User: An exposed tryptophan marks this site on a bacterial calcineurin-like phosphoesterase domain-containing protein. I have a 75-residue minibinder for it.

Target sequence: MKILAIADEESKSLWEFYDRSKLEDVELIISCGDLDPHYLSFLTTLSSVPVLYVHGNHDGKYDRVPPDGCICIEDQIYVHNGIRILGLGGSMRYNAGKHQYTEWQMKQRVAKLRFQIFRKRGFDILVTHAPAYQLNDGRDLTHQGFQVFRNLIEKYKPKYFLHGHVHLSYGGNHKRYDKYQNTHIINAFEKCMFEFEAENPKDSLSGF

Starting binder: SLLRELRRQRRKLLLFLSRAIEQFARLLRRIERAGGGGISEEDREEVADYIRYIRPFIRAYIAVDAEYRRELRRS

Predicted complex (target, then binder):
Amino acid sequence: MKILAIADEESKSLWEFYDRSKLEDVELIISCGDLDPHYLSFLTTLSSVPVLYVHGNHDGKYDRVPPDGCICIEDQIYVHNGIRILGLGGSMRYNAGKHQYTEWQMKQRVAKLRFQIFRKRGFDILVTHAPAYQLNDGRDLTHQGFQVFRNLIEKYKPKYFLHGHVHLSYGGNHKRYDKYQNTHIINAFEKCMFEFEAENPKDSLSGF
Amino acid sequence: SLLRELRRQRRKLLLFLSRAIEQFARLLRRIERAGGGGISEEDREEVADYIRYIRPFIRAYIAVDAEYRRELRRS
Repeated sequence: MKILAIADEESKSLWEFYDRSKLEDVELIISCGDLDPHYLSFLTTLSSVPVLYVHGNHDGKYDRVPPDGCICIEDQIYVHNGIRILGLGGSMRYNAGKHQYTEWQMKQRVAKLRFQIFRKRGFDILVTHAPAYQLNDGRDLTHQGFQVFRNLIEKYKPKYFLHGHVHLSYGGNHKRYDKYQNTHIINAFEKCMFEFEAENPKDSLSGF
Repeated sequence: SLLRELRRQRRKLLLFLSRAIEQFARLLRRIERAGGGGISEEDREEVADYIRYIRPFIRAYIAVDAEYRRELRRS
């Protein structure tokens, strides 16, 4: 399954020019937040594939202008073709703004998902806005990752962890691709195309 | 088929543009009703936002409509 991950900065090549070939063979689009909601709506006009999203810390506008034709996956495990996708948006709190959480608030949020995660027998993709603690995160409070996201990765071992928030455009030491244990980590800044293993997800889960 | 996909895209773009124009018209009427104090910073930002996002949708509609009409003549 070919997946397009996006975050933080709209791609001019996708938004300013009509070109269907750029989304050829894409089967799913996942937004990790901090994107103009009209940009997400625009992508639904280029392709008939699902557009899933979580919120970034700058996405207060989404309450007034939700992205038309897109699916919010906050606080749920969304299943697409047998692939289990857990959504947890927001950043570490640095002011009174929306979509910002203390570590404690994020832990409570994850605790409320315990039954859903148990029923789904885990998840295959973790989708967040903020990074996980010390997994390609920033040193400042605003860009510090959540410890509870690292704990989720360690416990449930998803194949992929997709995040944004840490921008790659400024020549820092941050990586688009990383790996922690057996989990592939992708910073979705602007756009990133990747292939999810296309085996039957039911057969993969039956290995219990 | 290509023709079916172009028809779907053309329809979605037109519906989006229709709603965006209606929303913008409502914004302009709100500004007019506020009277002679000038536009607020919030209203100015909404106008600028509309201009930024509407242009890609207009360009896409024109391109899709032209391609759709070409494919229709081939069929």

How does the binder sit?

Advisor: Two of its helices lie across the site. The first runs past the target's T44, T45 and D68, while the second covers that tryptophan, W15, along with Y18, H38 and F42. All structures and outcomes here are computed predictions, with no experimental check.

User: What does Y53R do in the binder's second helix?

Advisor: Predicted binding is far weaker. Y53 rests against the target's W15 and H38, and with arginine there the binder cannot be placed reliably. A long, charged side chain probably suits this spot between rings poorly.

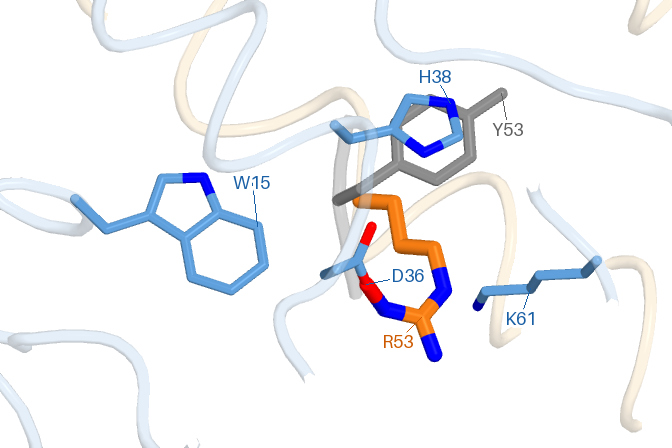
Y53R near the target's W15, D36, H38 and K61, with the old side chain gray, the new one orange and target residues blue. Throughout, dashed lines are the polar contacts of just the one model drawn; a bond that most other predictions lack is treated as absent in the text.

User: How about L2Q in the first helix together with F57I in the second?

Advisor: The pair scores far below the starting design, and its binding position is uncertain. L2 only grazes the target's R20, whereas F57 nestles against H38, S41 and F42. Losing that ring seems the likelier cause, but neither change is tested alone.

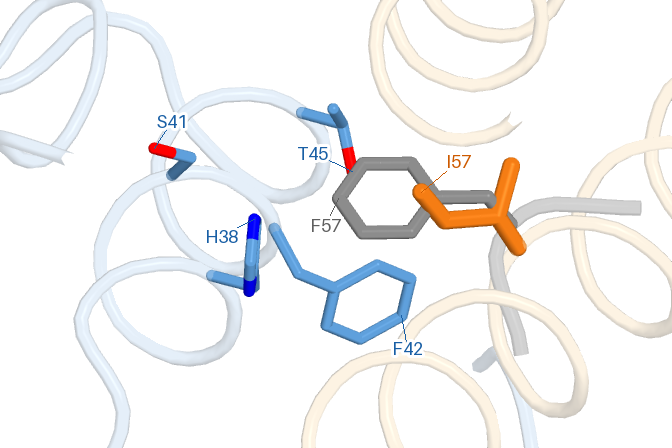
F57I beside the target's H38, S41, F42 and T45.

User: And Y53A?

Advisor: This variant outperforms the start in silico and becomes the best design so far. Alanine still touches the target's W15 and H38, while the binder's F16 shifts from H38 to S41, T45 and D68. Given the arginine result, a small side chain may let the helices settle more comfortably.

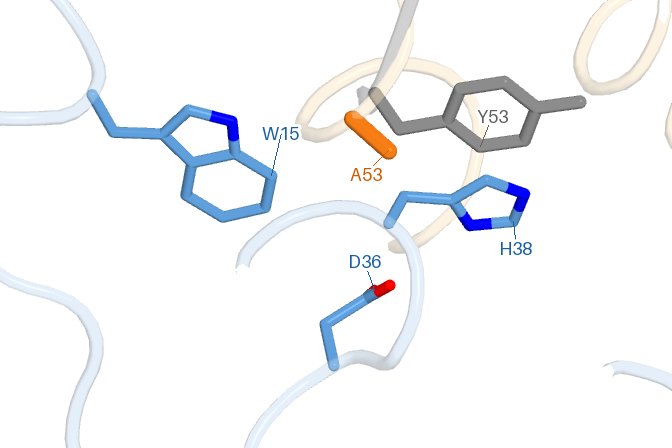
Y53A with the target's W15, D36 and H38.

User: What happens with R19T in the first helix?

Advisor: It is computed to be highly unfavorable. R19 lies against the target's D68 and forms a salt bridge with it. Threonine has neither the reach nor the charge to do that, which may be why no dependable complex emerges.

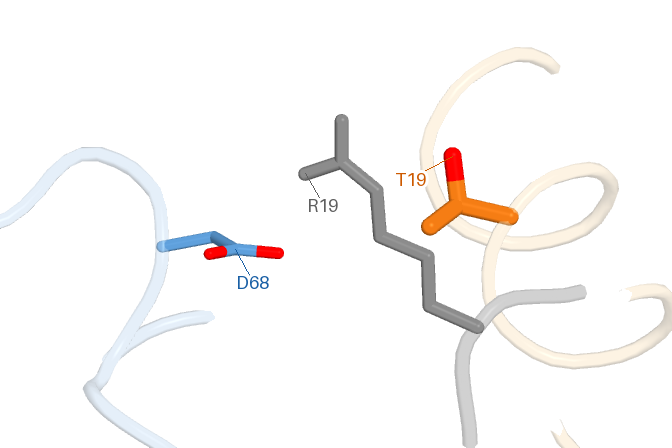
R19T and the target's D68.

User: What about its neighbor, with A20S?

Advisor: Predicted binding is much weaker than for the best design so far. Either residue just brushes the target's H38, but the binder loses Q23's hydrogen bond to H38, Y50's contact with H38 and F16's with S41. Serine favors helices less than alanine and might unsettle the region, though its own contacts don't explain so large a drop.

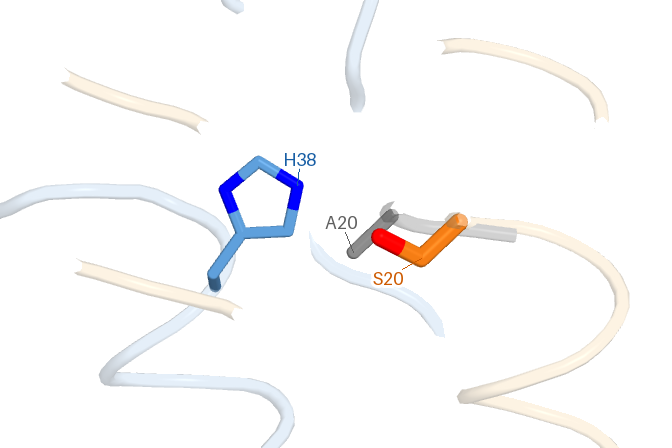
A20S next to the target's H38.

User: How does A60M fare in the second helix?

Advisor: It underperforms badly in silico. A60 fits against the target's Y18 and F42, and the methionine variant has no well-defined placement. There may be too little room for a longer side chain, even a nonpolar one.

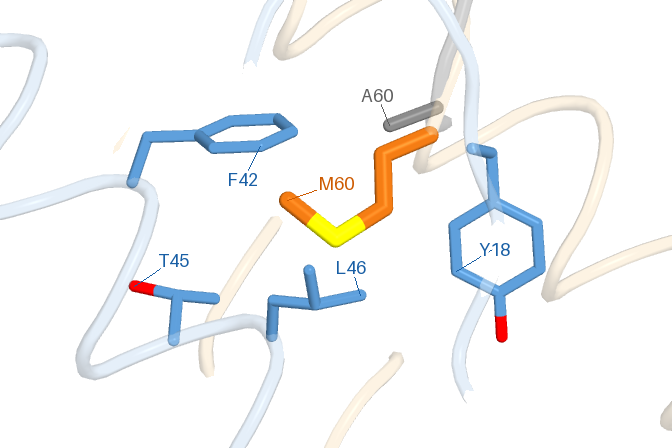
A60M among the target's Y18, F42, T45 and L46.

User: And A60E at the same position?

Advisor: That also scores far below the best design so far, again with an uncertain binding position. Glutamate would bring a charge to the target's Y18 and F42, but since methionine fares poorly too, size is the simplest shared explanation. Alanine stays.

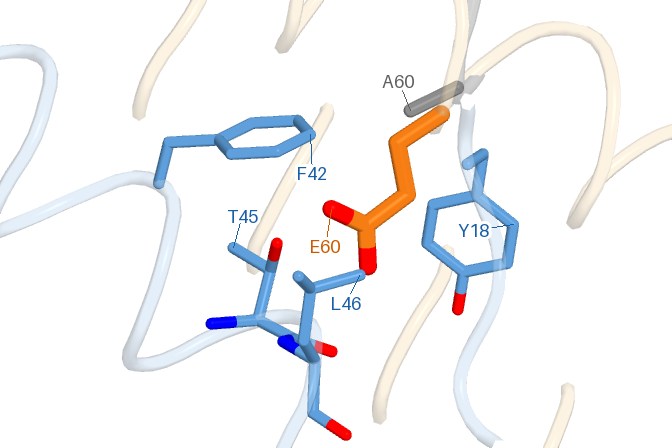
A60E laid onto the earlier design's pose, with the target's Y18, F42, T45 and L46.

User: What does R52E do, also in the second helix?

Advisor: The charge reversal is computed to be very unfavorable. R52 leans on the target's W15, while glutamate finds no lasting partner. The binder's Q9 also loses its hydrogen bond to the T45 backbone, and A63 leaves Y18. Arginine can lie along an aromatic ring, whereas glutamate is shorter and may be repelled by the target's nearby E10.

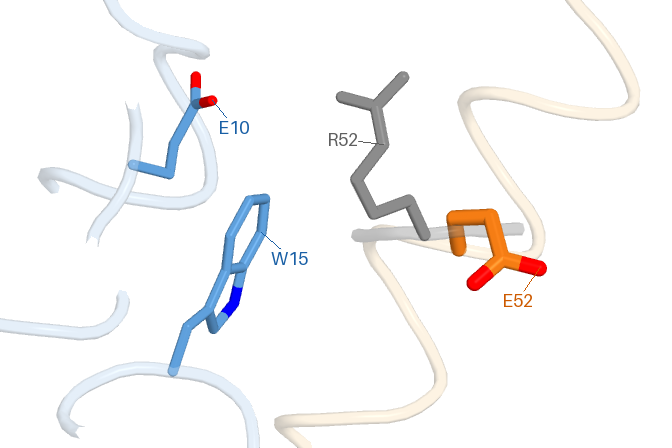
R52E near the target's E10 and W15.

User: What about P56L, one turn along?

Advisor: Predicted binding is stronger, so this is now the best design so far, with A53 and L56. Proline touches the target's W15 and F42, while leucine touches W15 and E16. The binder's L13 gains Y18, although A60 loses F42 and A63 loses Y18. Leucine plausibly covers the tryptophan better, and it restores a backbone hydrogen bond donor within the helix.

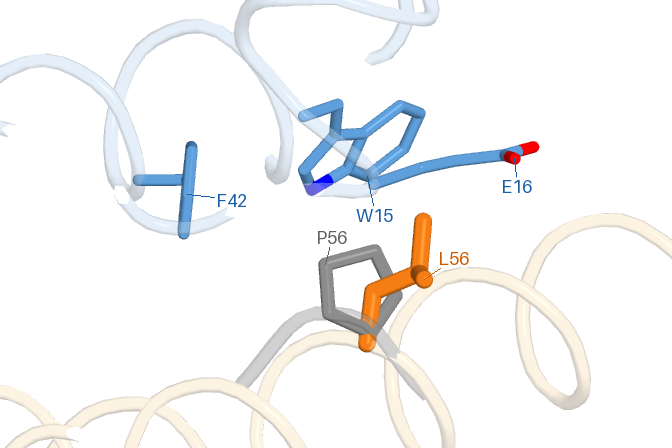
P56L with the target's W15, E16 and F42.

User: How does E46V in the second helix compare?

Advisor: It scores about level and is not carried forward. The salt bridge from E46 to the target's R64 disappears, valine makes no consistent contact, and the binder's Q9 loses a hydrogen bond to Y18. That salt bridge appears to add little, perhaps because water competes for both charges.

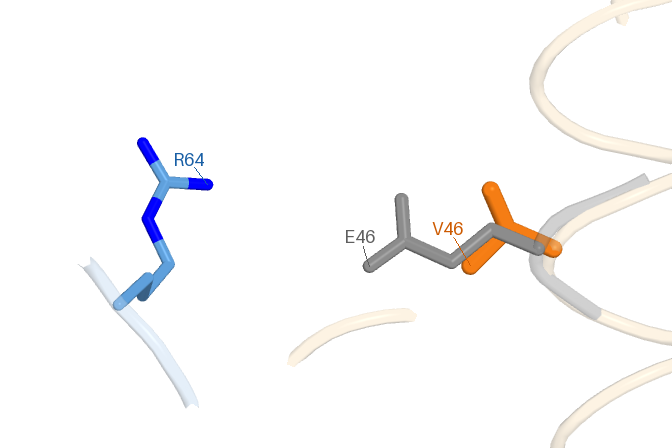
E46V and the target's R64.

User: What if K12L and F16Y go into the first helix together?

Advisor: Together they outperform the best design so far in silico, and both are carried forward. K12 hydrogen bonds to the side chain and backbone of the target's T44 and rests on T45, while leucine only skims them. Y16 keeps the contacts F16 makes with S41, T45 and D68.

Elsewhere, the binder's R8 gains hydrogen bonds to the backbone of T44 and T45, L13 reaches F42, and Q9 loses its bond to Y18. R8 may be taking over from the lysine, but this variant alone cannot separate the changes.

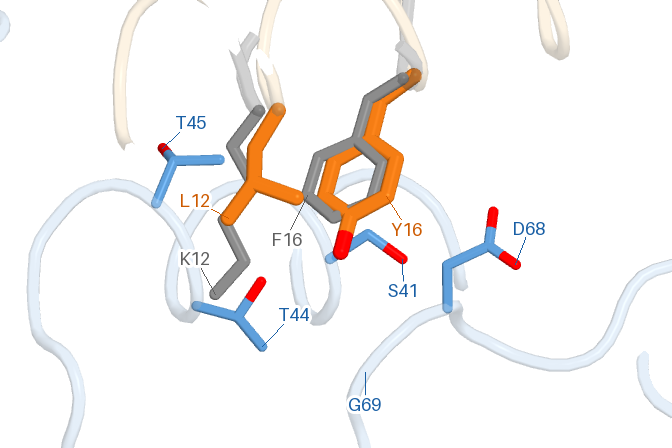
K12L and F16Y beside the target's S41, T44, T45, D68 and G69.

User: What does R30N do, later in that helix?

Advisor: Predicted binding is essentially unchanged, so R30 stays. It sits near the target's R64, another positive charge, while asparagine has no regular partner. Any repulsion there is probably mild.

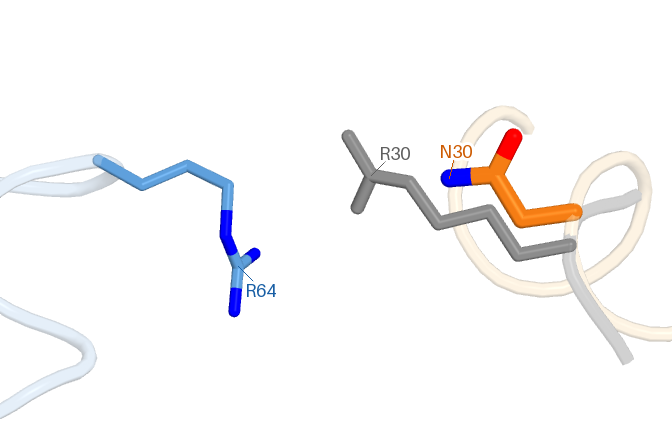
R30N and the target's R64.

User: And D49N in the second helix?

Advisor: It scores below the best design so far. D49 is close to the target's similarly charged D36, which asparagine touches only lightly. The binder gains a hydrogen bond from Q9 to Y18 and a contact from L56 to F42, but R8 loses its bond to the T45 backbone. These shifts don't clearly explain the drop. The negative charge may be useful near the target's K61, its salt bridge partner in the starting design.

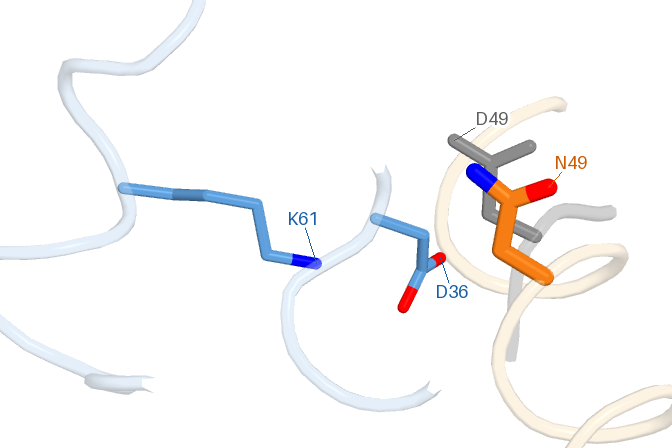
D49N with the target's D36 and K61.

User: What about E46Q combined with D49I?

Advisor: The combination is computed to be unfavorable. Q46 gives up the salt bridge to the target's R64 and just grazes K61, while I49 has only glancing contact with D36 and K61. Since E46V is neutral and D49N scores lower, losing the aspartate is the likelier cause, though this variant doesn't isolate it.

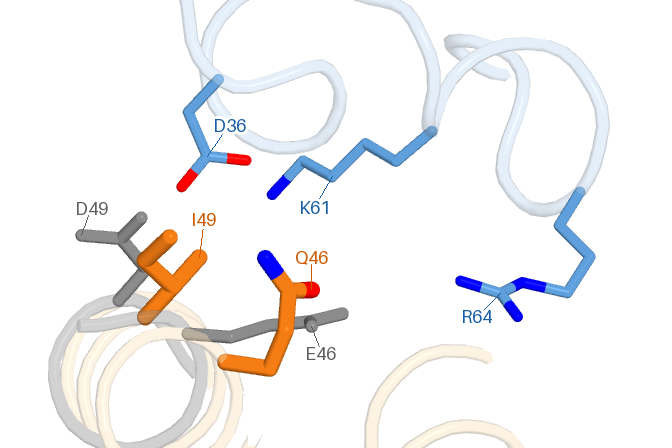
E46Q and D49I near the target's D36, K61 and R64.

User: What happens with Y16F, restoring the original residue?

Advisor: It performs about the same in silico, and Y16 is retained. Both rings lie against the target's S41, T45 and D68, so the hydroxyl seems dispensable. Because L12 is still present, this points to K12L as the main source of the earlier joint gain.

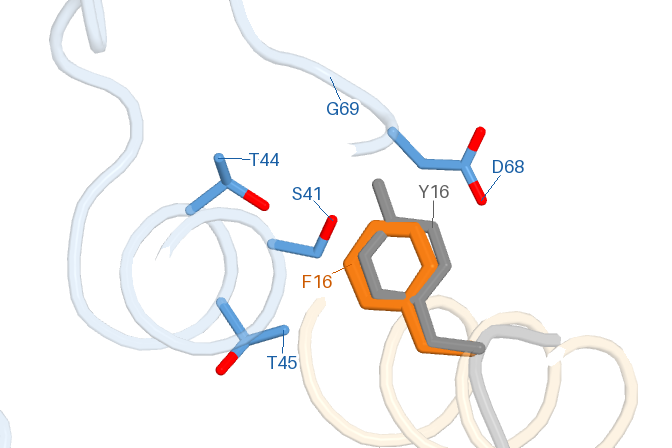
Y16F beside the target's S41, T44, T45, D68 and G69.

User: And Y50V in the second helix?

Advisor: Predicted binding hardly moves, so Y50 remains. Tyrosine rests against the target's H38, valine scarcely reaches it, and the binder's L13 loses contact with F42. A large ring appears optional here.

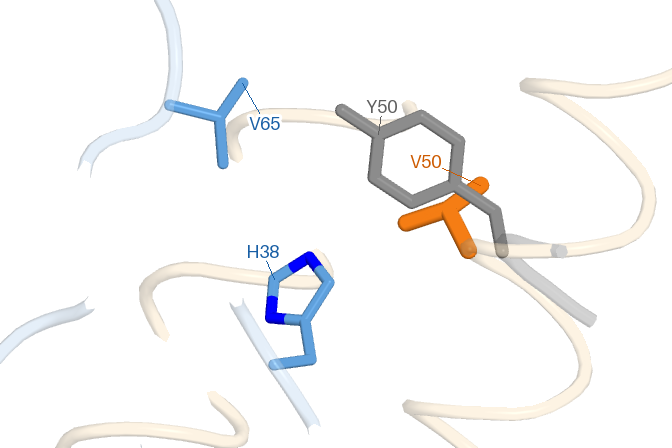
Y50V with the target's H38 and V65.

User: Which design comes out best overall?

Advisor: The one carrying K12L, F16Y, Y53A and P56L. It scores far above the start, and its interface is predicted with confidence.

Final binder: SLLRELRRQRRLLLLYLSRAIEQFARLLRRIERAGGGGISEEDREEVADYIRAIRLFIRAYIAVDAEYRRELRRS

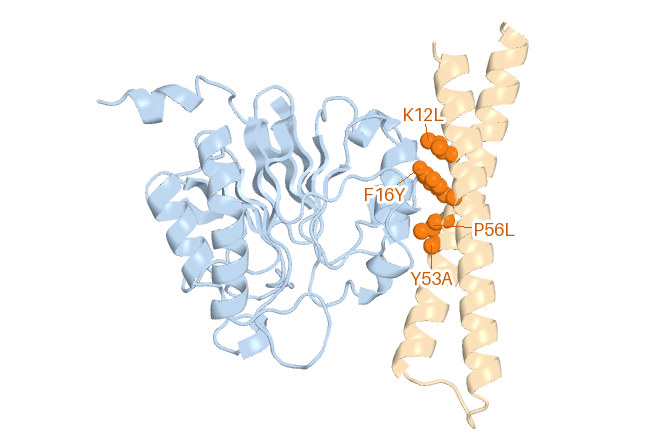
The whole final complex, with the target pale blue, the binder pale orange and side chains that differ from the start as orange spheres.

User: So what does this target want from a binder?

Advisor: The predictions favor a close, largely nonpolar fit over the target's W15, Y18, H38 and F42. On the binder's second helix, that means alanine at 53 and 60, leucine at 56 and probably the ring of F57. On the first, they favor leucine at 12, alanine at 20 and an aromatic ring at 16, where phenylalanine and tyrosine both serve. L13 touches Y18, F42 and T45, and R8 bonds to the backbone of T44 and T45, though neither is varied.

The favored charges are R19 facing the target's D68, D49 despite its closeness to D36, and R52, which in the final design lies on W15 and forms salt bridges with E10 and D36. Binder positions 30, 46 and 50 tolerate the single changes tried.

The predictions argue against long side chains at 53 or 60, serine at 20, and giving up the charges at 19, 49 or 52.